Side-chain replacements in a minibinder for a DUF6879 domain-containing protein

The target is a DUF6879 domain-containing protein from Streptomycetaceae.

Target sequence: MPDLIPFDEITHLFTDFEHTAWRLETRRGYASDRQSPKWGRWKNGEDIACEPSDSWRIGVSKQVAQGKRYERVRLVDNPPTEGQRFLLASGLGNVAAGEDIRNMWRADAVRLGLPDHDFWLFDSRTVVRFVIDADNVTLGVHVLEDPPSVVHACQVRDLAWHHAVPTREFQAQVPSEL

Starting binder sequence: VNLRTITEAEALALIEEAAATGNLYRLRKTIFNIYVGTRSPEVKALARDEMAKNAASPESVGDTIEEMKEERRRQ

This is the structural model for those sequences.
């Protein structure tokens, strides 16, 4: 059993990866999103996609300019949860910064047999699997580099990436009613 | 401090002390250590709620790296 470690201990991977950082996002919402200042601004009607001082987006833009790739697939419920609507809105800014974010309806992900857990895959070599509780609180991560774990993550990436829909195209499918 | 037997009052005091430093890495590490070390369901729930409130994310990567460097200089 790999040790549970805090997310902070893998922060260096977001600067040190050489080529690709790929993410699967499966939760119906994340507790930390609801606690964030960005959530408060979004609830006040502010445009959270257009924030030039966002440090993550600044870092992403620099890395993408160096030829690195940030790629994600997000599972979305129909209708989307409040947390998913937040992520769709925020995601437009991350796409503008250079991330390739694609979305998939949960029903399609279930039909395809995709896992129901979150992870990052760095350089097809390092899996960071999130440990998230029933209330969507991230408790920590496991770092997995054994060949079976990496191969499985790569297969999940291949399947999810093939079927997922780019963010702007996906948003056209989301009902505009609230 | 024995994390297995830590009380809620002791856990809050440790968290407040770490928060007062202004270093979010130190705060999150303190909270995490309480969470994994305690046998108390009540303290575990408290620590878990503090994890959600103070979570690191990819959006905070730059700040976290600087806070880790600051914490190492303090030692």

Every structure and outcome here is a computational prediction, and none comes from an experiment.

The starting binder is the first working design. What does F32Y, in its second helix, do?

Prediction: The mutant is a far poorer predicted binder. Binder F32 rests against target L4, I5 and P6. Tyrosine keeps P6 and hydrogen-bonds to the L4 backbone, but gives up the packing against L4 and I5. One polar bond seems a poor exchange for that nonpolar contact.

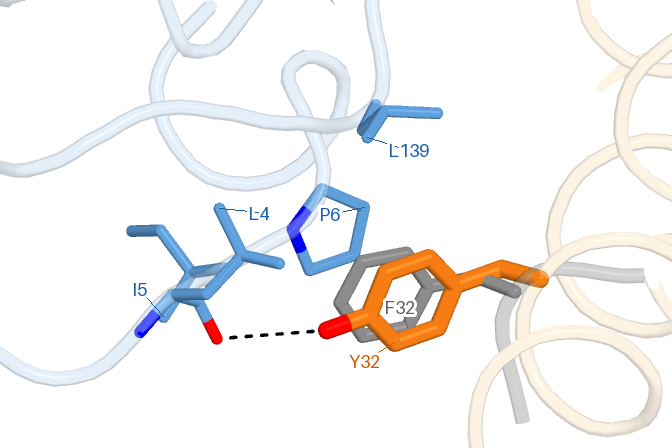
F32Y beside target L4, I5, P6 and L139, with the old side chain gray, the new one orange and target residues blue. Each close-up shows one of several predicted models, with close polar atoms joined by dashes; the description keeps to bonds found in a majority of the models.

How does F32K fare at the same position?

Prediction: It is expected to hurt badly. Where phenylalanine lay against target L4, I5 and P6, lysine cannot be placed with confidence. A flexible, charged side chain is probably ill suited to this hydrophobic stretch.

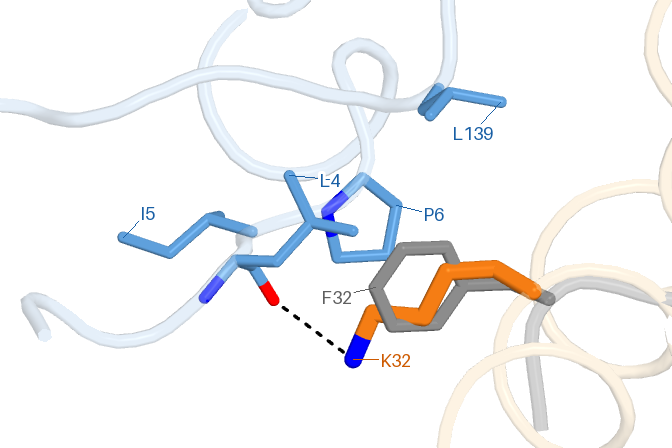
F32K with target L4, I5, P6 and L139.

What follows from T64F, in the binder's fourth helix?

Prediction: The mutant is a poorer predicted binder. Both side chains touch target D8 and T11, but their neighbors change. Binder V61 loses target T11 and F14, and binder P58 loses target W56. Binder E59, D63 and I65 gain contacts with target K38, S55 and F14, respectively. The bulky ring may push the helix out of its original fit.

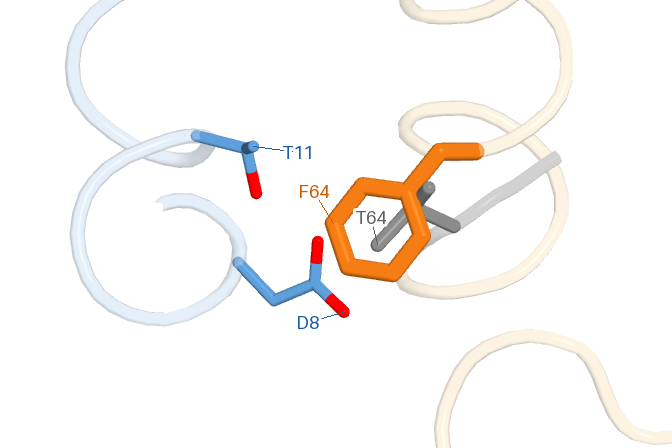
T64F with target D8 and T11.

What happens with R28K in the second helix?

Prediction: This replacement is expected to hurt. Lysine, like arginine, packs against target D8 and forms a salt bridge with it. Elsewhere, binder E59 gains salt bridges to target K38 and R74, while binder P58 leaves target W56. Arginine's broader charged group might hold D8 better, but the contacts give no clear explanation.

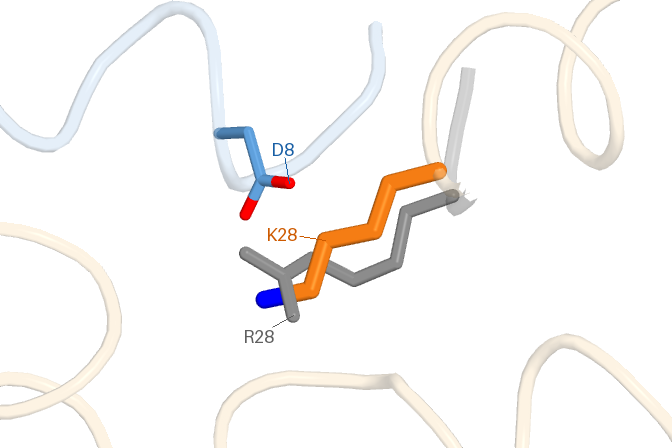
R28K with target D8.

Further along that helix, what is the effect of Y35W?

Prediction: A poorer predicted binder results. Tryptophan retains tyrosine's contact with target L139 and also reaches L4, and binder E59 gains a salt bridge to target K38. These gains do not account for the decline, a reminder that extra contact need not mean a better fit.

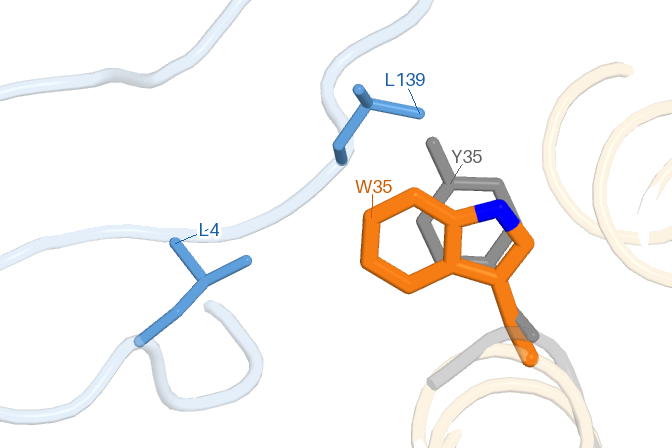
Y35W with target L4 and L139.

How does F32V compare with the working design?

Prediction: It is a much poorer predicted binder. The modelled position of valine is uncertain, unlike that of phenylalanine against target L4, I5 and P6. Being nonpolar is apparently not enough here, and the ring's size and shape probably matter too.

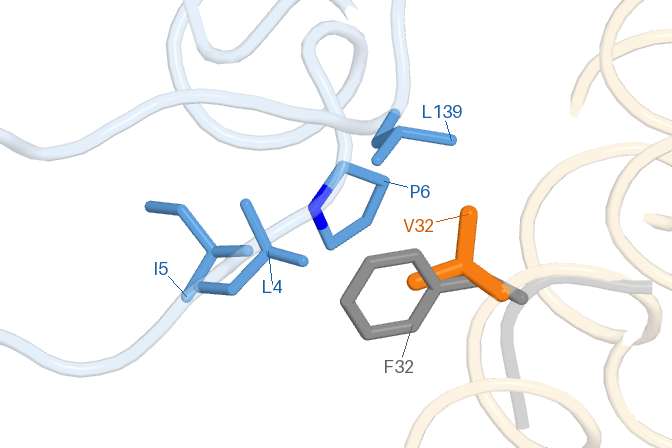
F32V with target L4, I5, P6 and L139.

What does A55P do in the loop between the binder's third and fourth helices?

Prediction: The mutant is a better predicted binder. Alanine only grazes target S32, whereas proline settles against both S32 and Q35. Its ring offers more surface and restricts the backbone, which may hold the loop in a useful shape. A55P is carried into the working design.

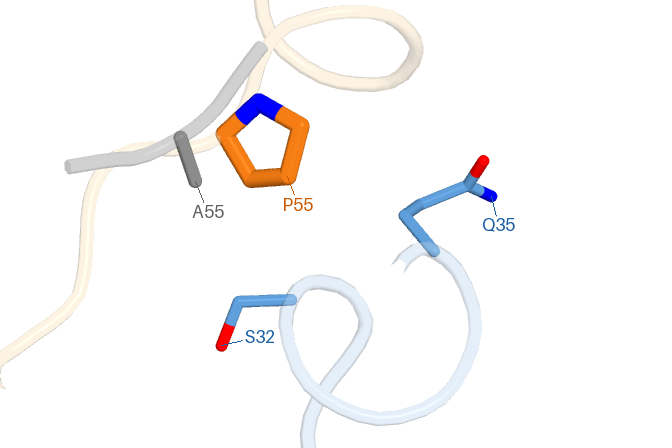
A55P with target S32 and Q35.

Near the start of the fourth helix, what comes of E59D?

Prediction: Predicted binding is about unchanged. In the working design, binder E59 makes only glancing contact with target S55 and W56. The shorter aspartate keeps the charge and shows a backbone hydrogen bond to S55. Such a bond needs no particular side chain, so the length may matter little. E59 stays.

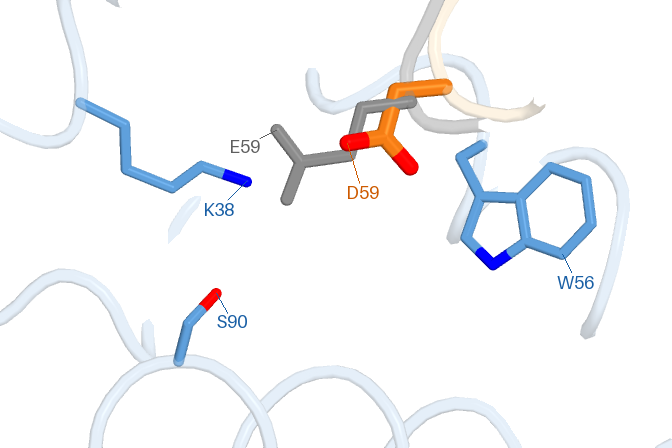
E59D with target K38, W56 and S90.

And what about E59H?

Prediction: Histidine is expected to hurt. In place of glutamate's light touch on target S55 and W56, it hydrogen-bonds to target D33. Binder A52 and D63 gain hydrogen bonds to target Q35 and S55, respectively, while binder R28 stops packing against target D8. That distant loss could reflect a shifted binder, though the cause is unclear.

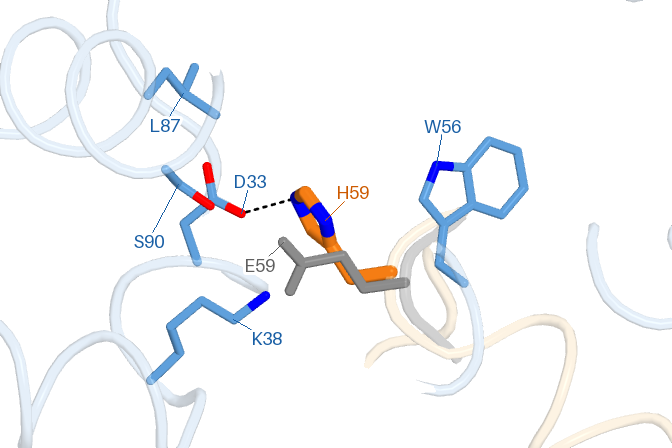
E59H with target D33, K38, W56, L87 and S90.

Back in the loop, how does P55T fare?

Prediction: This mutant is a poorer predicted binder. Threonine keeps proline's contact with target S32 but not with Q35, which instead forms backbone hydrogen bonds with binder A52 and K53. Since both alanine and threonine trail proline, its rigidity or its packing against Q35 is the likely advantage.

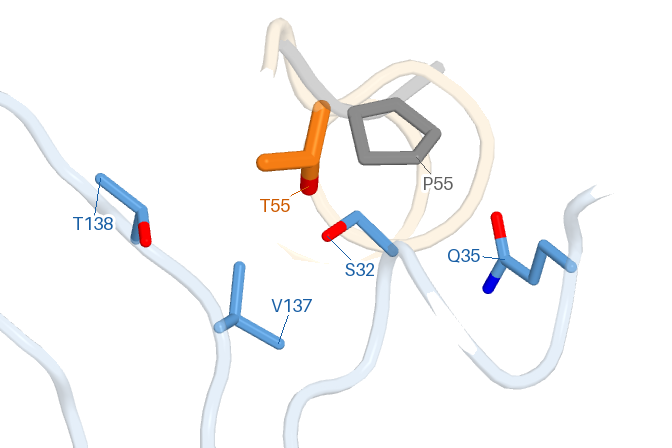
P55T with target S32, Q35, V137 and T138.

What is the result of P58E, at the beginning of the fourth helix?

Prediction: The replacement is expected to help. Binder P58 packs against target F7 and W56. Glutamate gives up F7, keeps W56 and forms salt bridges with R23 and R72 on the target's strands. Pairing with these arginines appears to outweigh the nearby negative charge of target E25. The working design now carries A55P+P58E.

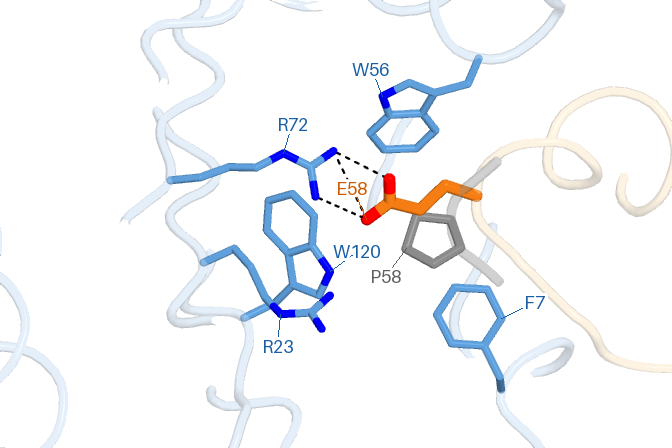
P58E with target F7, R23, W56, R72 and W120.

What does E59D do in this new setting?

Prediction: It is expected to make little difference. Binder E59 now forms a salt bridge with target K38, lies near the like-charged D54 and makes a backbone hydrogen bond to S55. Aspartate loses the salt bridge and keeps the rest, suggesting that the K38 pairing contributes little. The working design retains E59.

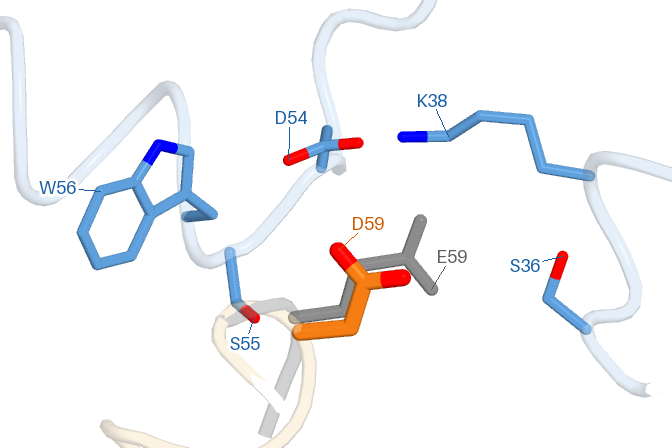
E59D with target S36, K38, D54, S55 and W56.

How does V61E, also in the fourth helix, turn out?

Prediction: Expected binding falls steeply. Binder V61 nestles among target F7, T11, F14 and W56. Glutamate still touches the last three but loses F7, and binder T64 loses target T11. Unlike glutamate at position 58, it finds no positive partner, so it probably pays the cost of burying a charge among aromatic rings.

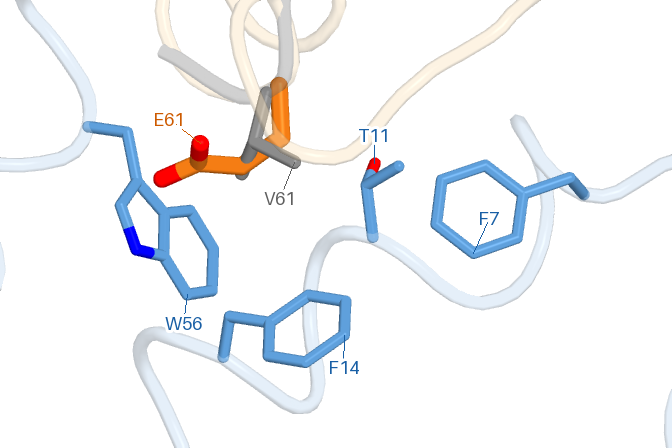
V61E with target F7, T11, F14 and W56.

What happens when E8R reverses a charge in the binder's first helix?

Prediction: The mutant is neither a clearly better nor a clearly poorer predicted binder. Neither side chain makes lasting contact with the target, which likely explains the indifference. The replacement is not kept.

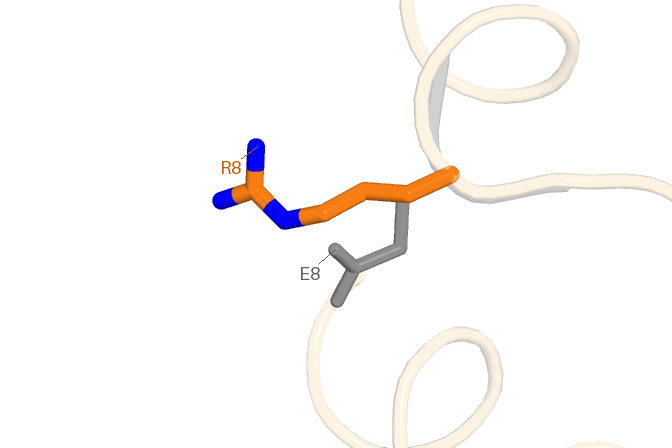
E8R, with no target residue close enough to be drawn.

What does A56P do, next to binder P55 in the loop?

Prediction: Predicted binding stays about level. Alanine and proline both pack against target F7. Binder R48 gains packing against target D135, while binder V61 loses its contact with F7. The loop may have little to gain from further stiffening, and A56 remains.

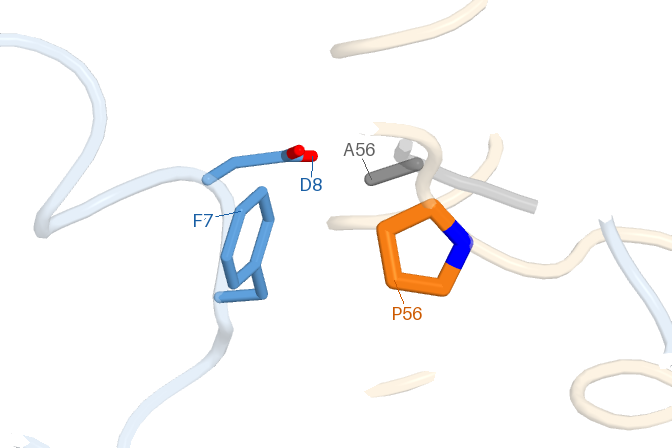
A56P with target F7 and D8.

How does F32V fare with A55P+P58E in place?

Prediction: It is again expected to hurt greatly. Valine touches target I5 and P6 but lacks phenylalanine's contact with L4. Binder Y35 picks up L4, binder Y25 and K29 gain contacts with target E9, and binder V61 loses target F7. These adjustments seem unable to replace the ring. Tyrosine also lost its packing against L4, which points to that contact as important.

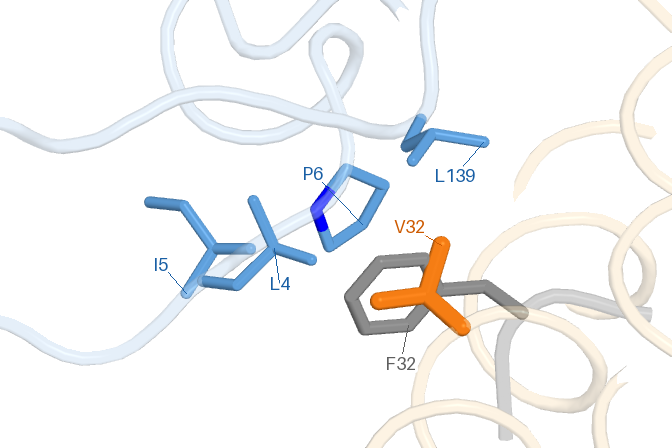
F32V in the A55P+P58E design, with target L4, I5, P6 and L139.

What is the effect of A52G in the binder's third helix?

Prediction: Little change in binding is expected. Removing alanine's methyl group ends its packing against target V137, and glycine makes a backbone hydrogen bond to target Q35 instead. The two contacts may offset each other, or both may be minor. A52 is retained.

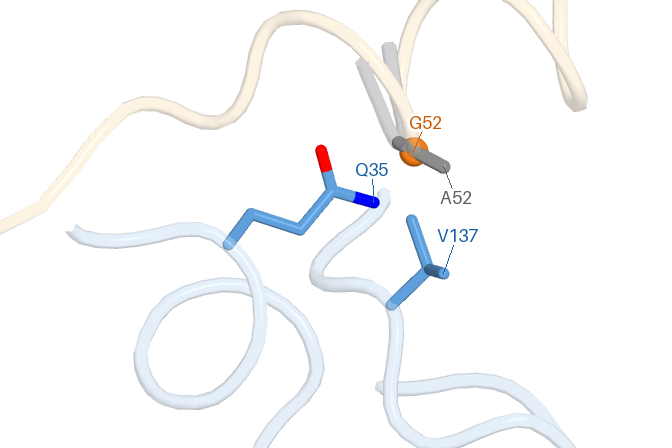
A52G with target Q35 and V137.

What comes of reversing the charge with E59R?

Prediction: The mutant is about as good a predicted binder as the working design. Arginine trades glutamate's salt bridge with target K38 for one with target D33, avoids the like-charge approach to D54 and keeps the backbone bond to S55. Binder V61 loses target F7. With partners of both signs in reach, either charge seems acceptable. E59R is not adopted.

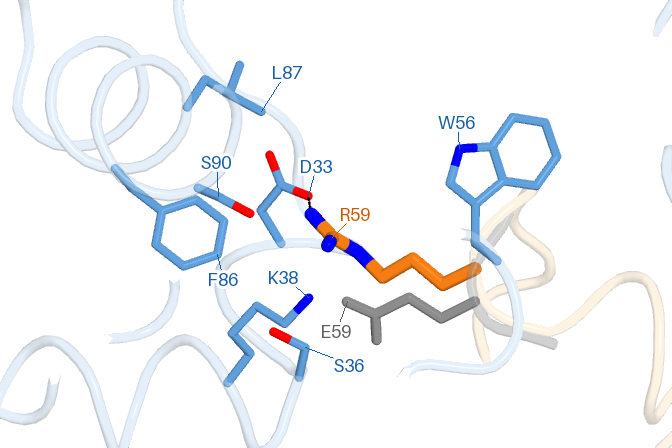
E59R with target D33, S36, K38, W56, F86, L87 and S90.

The best design overall is A55P+P58E, a far better predicted binder than the start, with a confidently modelled interface.

Final binder sequence: VNLRTITEAEALALIEEAAATGNLYRLRKTIFNIYVGTRSPEVKALARDEMAKNPASEESVGDTIEEMKEERRRQ

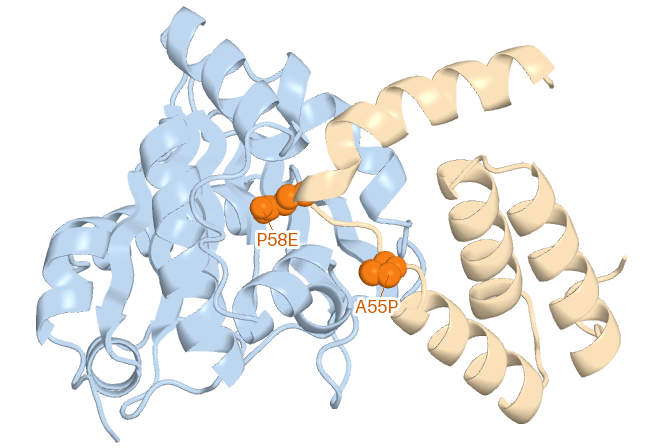
The whole final complex, with the target pale blue, the binder pale orange and the side chains changed by A55P+P58E as orange spheres.

What, then, does this target want from a binder? The predictions favor nonpolar side chains at two sensitive sites: phenylalanine at binder position 32 against target L4, I5 and P6, and valine at 61 among target F7, T11, F14 and W56. They also favor proline at 55 beside target S32 and glutamate at 58 paired with target R23 and R72.

Around these, the models prefer binder R28 and T64 at target D8, and binder Y35 on target L139. Binder Y25 hydrogen-bonds to target E9, binder R48 pairs with target D133 and D135, and binder M51 touches target L139, but these three were never varied. Binder positions 8, 52 and 56 tolerate the replacements tried, and 59 accepts glutamate, aspartate or arginine.

The predictions argue most strongly against tyrosine, lysine or valine at 32 and glutamate at 61. They also discourage larger side chains at 35 and 64, lysine at 28, threonine at 55 and histidine at 59.